# A helical minibinder against ribosomal protein uL18

A tyrosine projecting from a β-strand marked the centre of the site, its ring offering a surface for packing and its hydroxyl a partner for hydrogen bonds. It belonged to the target, large ribosomal subunit protein uL18 from Spirochaetota. All structures and binding changes described here were computed, not measured.

Target sequence: MDKKKEKLFRRKSKIRSKISGSAEKPRLTVYKSQRYIYAQIINDQDGKTICSAYTGELVSADEKKNTKSFKNIDYAVKLGKLIADKALKNNIQNIVFDRNGKIYHGRIKSLAEAARQNGLKF

Starting binder sequence: DEEDEEDDEPAETDEDDAFHVAFKFYRKSLRRARRRGELSPYVEARIRNIAFQFLDMMLETIRAQ

Predicted complex (target, then binder):
Amino acid sequence: MDKKKEKLFRRKSKIRSKISGSAEKPRLTVYKSQRYIYAQIINDQDGKTICSAYTGELVSADEKKNTKSFKNIDYAVKLGKLIADKALKNNIQNIVFDRNGKIYHGRIKSLAEAARQNGLKF
Amino acid sequence: DEEDEEDDEPAETDEDDAFHVAFKFYRKSLRRARRRGELSPYVEARIRNIAFQFLDMMLETIRAQ
Repeated sequence: MDKKKEKLFRRKSKIRSKISGSAEKPRLTVYKSQRYIYAQIINDQDGKTICSAYTGELVSADEKKNTKSFKNIDYAVKLGKLIADKALKNNIQNIVFDRNGKIYHGRIKSLAEAARQNGLKF
Repeated sequence: DEEDEEDDEPAETDEDDAFHVAFKFYRKSLRRARRRGELSPYVEARIRNIAFQFLDMMLETIRAQ
């Protein structure tokens, strides 16, 4: 009569079933810092980051010295194109866009639209 | 974006900035797994591995510039 052990076993079974039940589409996630926007594409099933990019890749060292941040709409669009290019080089076309419940402004939308225009499907 | 400012820490270098973002990903992913009742040592280890790979990729990119 150990219902706690049965409960734990049932929970482990649910986790195992989710992991082995199907191949999941890679997940595109977006994060912002004080200065940059970051994007990564994750294979949750394998526990791997497949590729990543950030807006700092779009600018020279001199521009970094003269500007405080690189996260406006123009940079979000360019980042969306960049992460899409990296995904396609890794033979990834179909993804799930994960907004982390934080899409309140046009920058994240602009990134997603640019990624779609550059070949990602979601 | 104002939600990100609550968690934003000063970063002295681009490498520090990447570390803070990878840690933010790690922390938010753990919270998400906990809310879903899915947190376990196995899931935690996978999230940690993804976070380290993310950090390593960003550091490689930053250092190549």

The 65-residue binder had an acidic leading loop and two helices, both of which met that tyrosine, target Tyr38. The first helix also covered target Tyr31, while the second followed the strand from Gly47 to Tyr54. Each design was made from the best one so far, the current lead.

## 1. Asp4Glu, Asp17Leu, Phe54Leu and Thr61Ile

In the starting binder, Asp4 grazed target Lys32, Asp17 hydrogen-bonded to Ser33 and Tyr38, Phe54 lay against Tyr38, Gln40 and Ser52, and Thr61 rested on Glu57. If tested, this design would be expected to finish far behind the start. It had no reliably modelled placement. Losing the aspartate's hydrogen bonds or the aromatic ring could have been responsible.

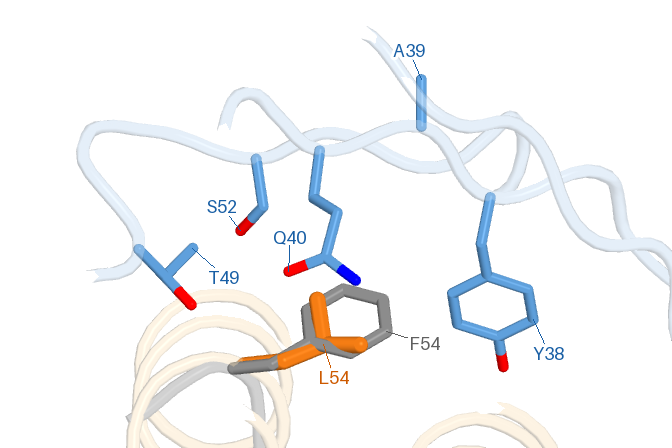
Phe54Leu overlaid on the earlier pose, with the old side chain gray, the new one orange, and target residues including Tyr38, Gln40 and Ser52 blue. The close-ups each come from a single predicted structure, whose polar contacts are dashed; the text counts only contacts that most of the models share.

## 2. Ala11Gly, Arg46Phe, Phe54Met and Met57Gly

Binder Ala11 brushed target Gln34. On either side of Phe54 in the second helix, Arg46 bonded to the target's Asp44 backbone and Met57 covered Thr49, Ile50 and Cys51. As for binding, the prediction was a far looser complex.

The binder shifted: Met54 reached target Tyr31 and made a backbone hydrogen bond with Gln40, Gly57 scarcely met the strand, and Gly11 and Phe46 had no lasting partners. Reduced packing along the second helix was a plausible cause.

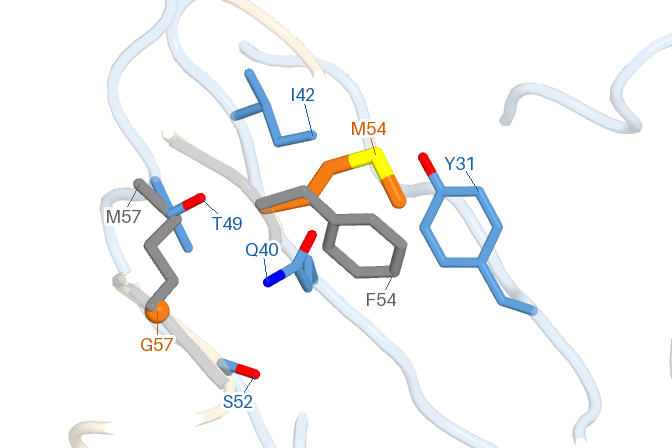
Phe54Met and Met57Gly near target Tyr31, Gln40 and Thr49, with the old binder overlaid on the new pose.

## 3. Thr13Ser, Phe19Arg and Ile50Leu

Binder Thr13 and Phe19 made no persistent contact, whereas Ile50 sat against target Ile42, Gly47 and Lys48 and shared a backbone hydrogen bond with Thr49. The edits yielded a binder predicted to grip more firmly, and it became the current lead.

Leu50 kept the same partners, and Ser13 and Arg19 found none. Elsewhere, binder Asp17 gained packing with target Tyr36, Lys28 with Tyr31, and Ala18 a backbone hydrogen bond with Tyr38. The first helix may have seated better, although no single edit could be credited.

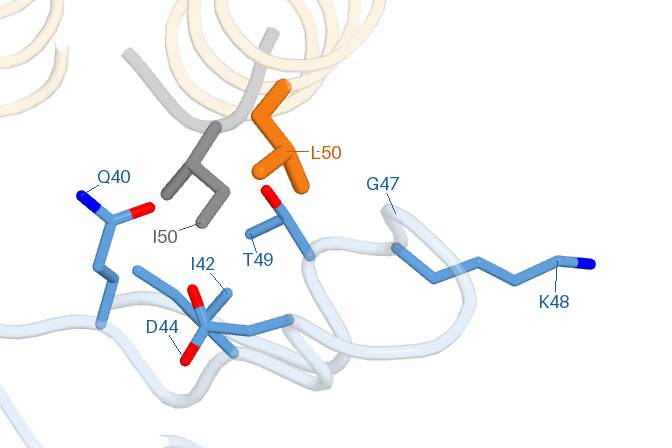
Ile50Leu beside target Ile42, Gly47, Lys48 and Thr49.

## 4. Val21Gln

Val21, in the binder's first helix, nestled against target Ser33 and Tyr38. Predicted affinity was flagged as sharply down. Gln21 touched the same residues, so the contacts alone did not explain the loss. A longer, polar side chain may have paid to shed its water without gaining a hydrogen bond.

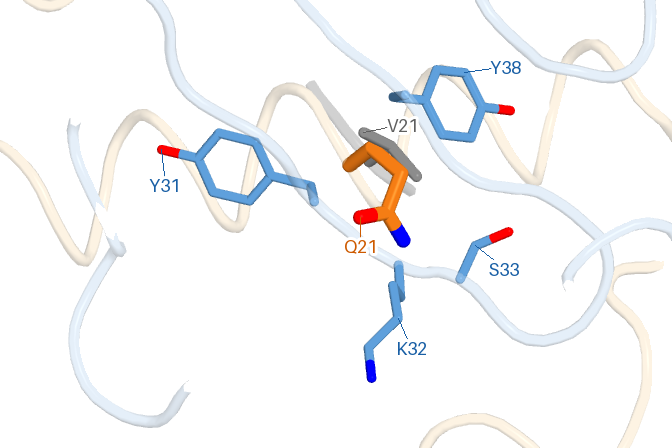
Val21Gln beside target Tyr31, Ser33 and Tyr38.

## 5. Asp1Tyr, Asp4Leu, Asp8Ala and Phe25Tyr

In the binder's leading loop, Asp1 and Asp8 only skimmed the target, and Asp4 formed a salt bridge with its Lys102. Binder Phe25 lay on target Tyr31, Gln40 and Ile42. Under these edits, computed affinity held about steady, and they were not kept.

Tyr25 preserved the ring's packing, the new loop residues made no stable contact, and binder Arg32 gained a hydrogen bond to target Asn100. Those loop charges apparently mattered little.

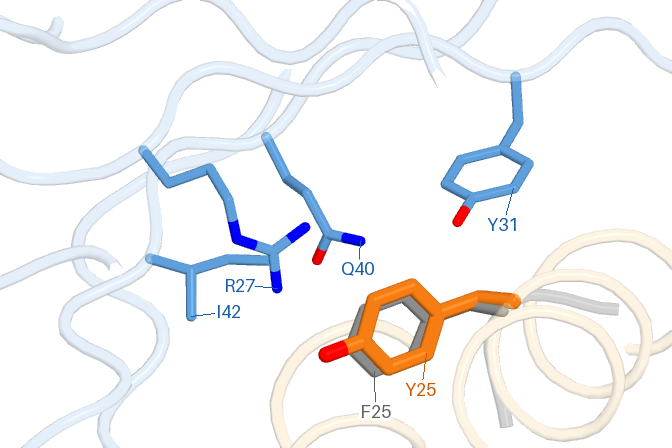
Phe25Tyr among target Arg27, Tyr31, Gln40 and Ile42.

## 6. Phe52Leu

Binder Phe52 sat in the second helix without a regular target partner. In a test, this design would be expected to come out ahead, and it became the current lead. Leu52 likewise stayed off the target, and binder Arg46 lost a hydrogen bond to the target's Gln45 backbone. The contacts did not explain the gain, which may have arisen within the binder's own fold.

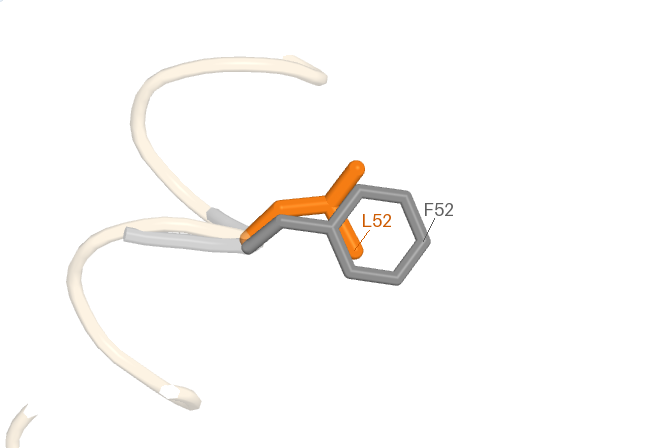
Phe52Leu, with no target residue near enough to be drawn.

## 7. Arg32Met, Glu38Asp, Gln53Ala and Gln65Asn

Binder Arg32 and Glu38 formed salt bridges with target Asp98 and Lys18, respectively. Binder Gln53 hydrogen-bonded to the target backbone at Gly47 and Thr49, and Gln65 to Tyr54, Lys64 and the Gly56 backbone. This variant was modelled as binding far more loosely than the current lead.

Met32 disengaged, Ala53 and Asn65 kept only glancing contacts, and Asp38 paired with target Arg16 instead. The replacements probably lacked the reach or charge to maintain the original polar links.

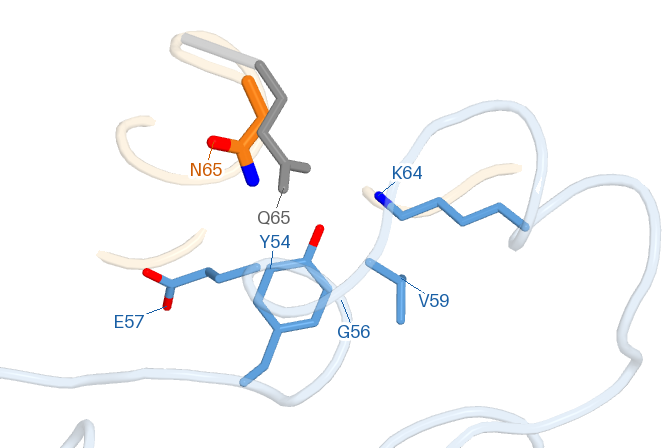
Gln65Asn near target Tyr54, Gly56 and Lys64.

## 8. Lys28Arg, Gln53Asn and Phe54Leu

Binder Lys28 leaned on target Tyr31, Gln53 bridged the Gly47 and Thr49 backbones, and Phe54 covered Tyr38, Gln40 and Ser52. The edits gave a binder with a much weaker predicted grip.

In a shifted pose, Arg28 approached the like-charged target Lys102, Asn53 bonded only to Gly47, and Leu54 met only Gln40. Repulsion and shorter reach on the second helix may both have contributed.

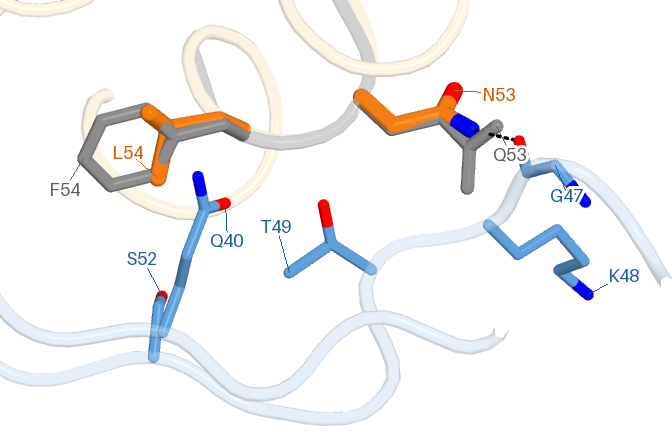
Gln53Asn and Phe54Leu near target Gln40, Gly47 and Thr49, with the old binder overlaid on the new pose.

## 9. Asp17Leu, Leu50Ile and Phe54Leu

Binder Asp17 hydrogen-bonded to target Ser33 and Tyr38, Leu50 rested by Ile42, and Phe54 adjoined Tyr38. The affinity prediction registered a steep fall, and no dependable pose emerged. Isoleucine had already served at position 50, so suspicion fell on the other two edits, both shared with design 1.

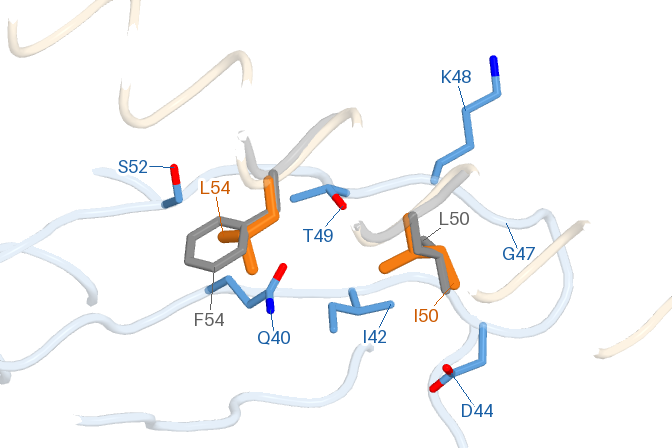
Leu50Ile and Phe54Leu overlaid on the earlier pose, near target Gln40, Ile42, Thr49 and Ser52.

## 10. Glu5Asp

Glu5, in the binder's leading loop, had no settled contact with the target. With this edit, modelled affinity stayed about level, and the current lead was retained. Asp5 was equally unengaged, and shortening a free side chain while keeping its charge presumably changed little.

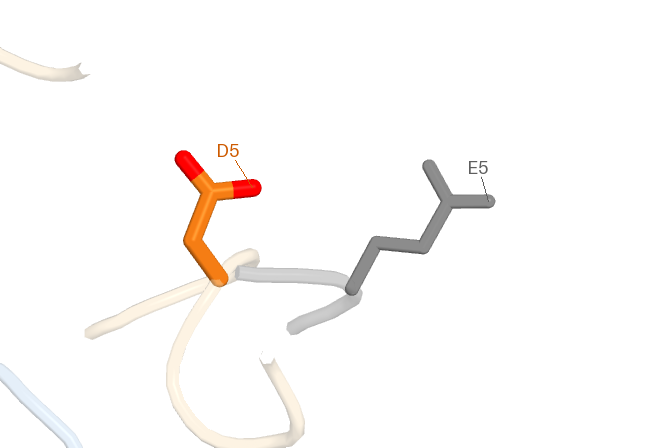
Glu5Asp, with the old binder overlaid on the new pose and no target residue within drawing range.

## 11. Glu3Asp, Pro10Ala, Ala11Gly and Leu50Arg

Of the binder's edited loop residues, only Pro10 brushed the target, at Gln34. Binder Leu50 fitted against target Ile42, Gly47 and Lys48. If tested, the design would be expected to trail the current lead by a wide margin.

Its position on the target was uncertain. Arginine probably suited the nonpolar contact beside target Lys48 poorly, although the loop edits could not be excluded.

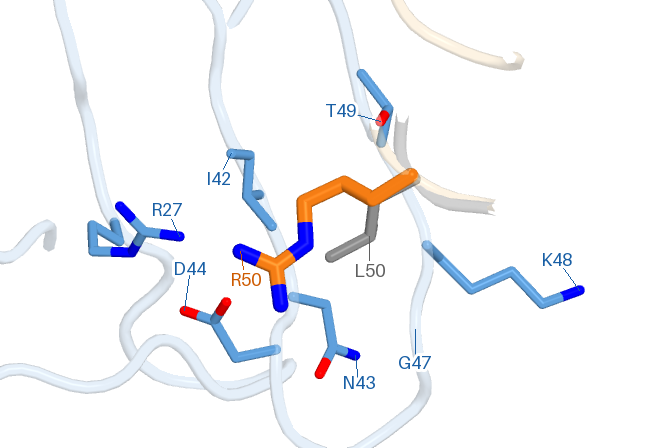
Leu50Arg overlaid on the earlier pose, near target Arg27, Ile42, Asp44 and Lys48.

## 12. Glu38Ile, Arg46Glu and Phe54Ala

Binder Glu38, between the helices, paired with target Lys18, Arg46 met Gly47 and the Asp44 backbone, and Phe54 spanned Tyr38, Gln40 and Ser52. Here the computed binding was far looser, with no convincing bound arrangement. Removing one charge, reversing another and cutting the ring back to a methyl group could each have done harm.

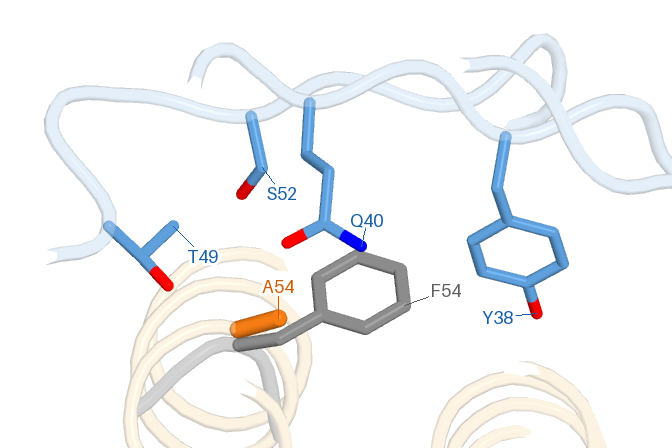
Phe54Ala overlaid on the earlier pose, near target Tyr38, Gln40 and Ser52.

## 13. Glu9Leu, Pro10Asn and Val21Phe

Binder Glu9 and Pro10 grazed target Gln34, while Val21 sat against Ser33 and Tyr38. The edits produced a binder expected to hold on far less firmly.

The loop contacts remained faint. Phe21 additionally reached target Tyr31 and Lys32, but binder Lys24 lost its hold on both, suggesting that the ring crowded out a useful neighbour. Together with Val21Gln, this pointed to a position suited to a compact side chain.

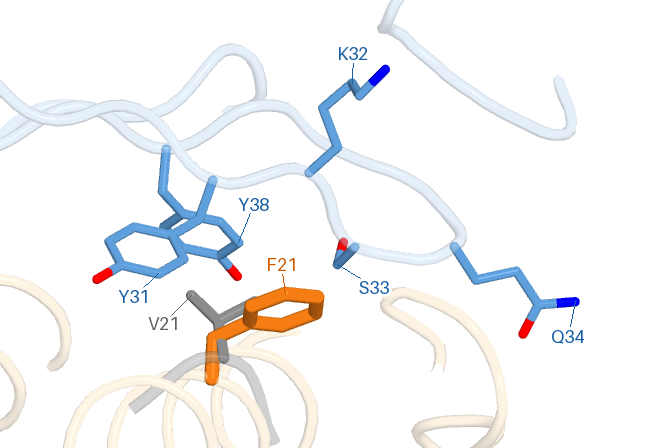
Val21Phe among target Tyr31, Lys32, Ser33 and Tyr38.

## 14. Phe54Leu

The binder's Phe54, lying across target Tyr38, Gln40 and Ser52, was now changed alone. Under this edit, predicted affinity dropped steeply, and the binder could not be placed with confidence. Hydrophobicity alone seemed insufficient without the broad, flat ring. This edit could have accounted for the losses in designs 1, 8 and 9, leaving the effect of Asp17Leu unresolved.

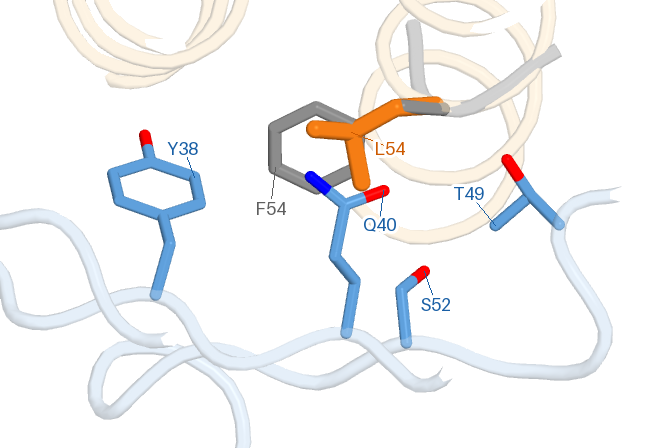
Phe54Leu overlaid on the earlier pose, near target Tyr38, Gln40, Thr49 and Ser52.

## 15. Phe23Leu, Leu50Ile, Asp56Glu and Met58Leu

Binder Phe23 and Asp56 had no lasting target partners. Leu50 adjoined target Ile42, and Met58 stretched over Tyr38, Ser52, Ala53 and Tyr54. Put to a test, this design would be expected to beat the current lead, which it replaced.

Ile50 kept leucine's contacts, Leu58 touched only target Tyr38, and Leu23 and Glu56 remained unengaged. Binder Phe54 now met target Thr49 in place of Tyr38, while binder Asp17 and Lys28 lost packing. These changes offered no clear explanation, and no edit was isolated.

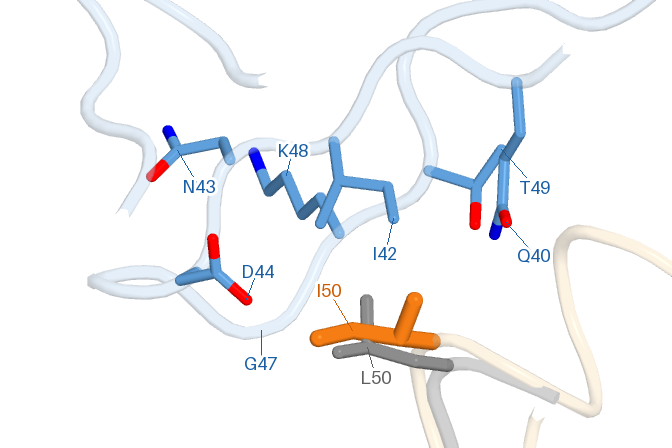
Leu50Ile beside target Ile42, Gly47, Lys48 and Thr49.

## 16. Phe54Lys

In the current lead, Phe54 rested on target Gln40, Thr49 and Ser52. Computed affinity was marked down heavily. Lys54 hydrogen-bonded to target Tyr31 in a displaced pose, and binder Ala18 and Val21 lost contacts with target Tyr38. New backbone bonds to target Gln34 apparently could not compensate for the missing ring.

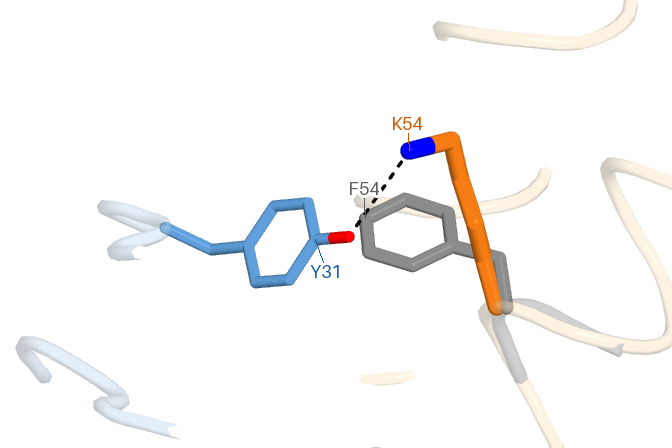
Phe54Lys beside target Tyr31, with the old binder overlaid on the new pose.

## What the target wants from a binder

Design 15 was the best overall, with predicted binding far better than the start and a confidently modelled interface. It carried Thr13Ser, Phe19Arg, Phe23Leu, Phe52Leu, Asp56Glu and Met58Leu, position 50 having returned to isoleucine.

Final binder sequence: DEEDEEDDEPAESDEDDARHVALKFYRKSLRRARRRGELSPYVEARIRNIALQFLEMLLETIRAQ

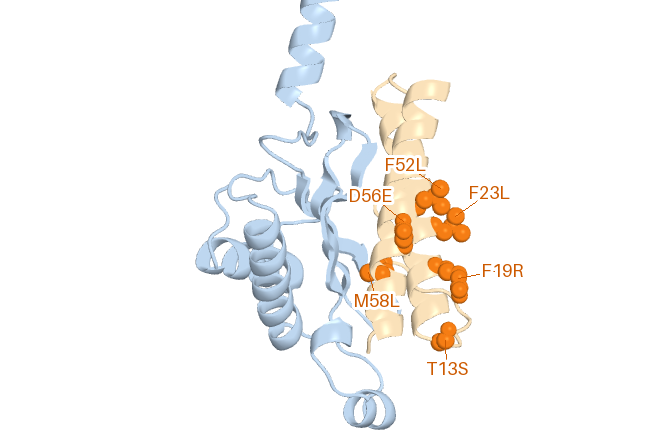
The final complex, with the target pale blue, the binder pale orange, and side chains differing from the start as orange spheres.

The predictions favored a nonpolar core laid across the target's strands. Its clearest requirements were phenylalanine at binder position 54 and a compact residue such as valine at 21. Position 50 accepted isoleucine or leucine against target Ile42, position 25 accepted phenylalanine or tyrosine against target Tyr31, and binder Met57 and Leu58 extended the packing.

Around that core, the favored designs kept binder Asp14, Asp17, Lys24, Arg32, Glu38, Arg46, Gln53 and Gln65 for salt bridges and hydrogen bonds, though none was probed alone. Every predicted gain included replacing a phenylalanine outside the interface, but only Phe52Leu was isolated. The predictions argued against losing the ring at 54 or enlarging residue 21 and, less directly, against placing a positive charge at 50 or trimming several polar contacts at once.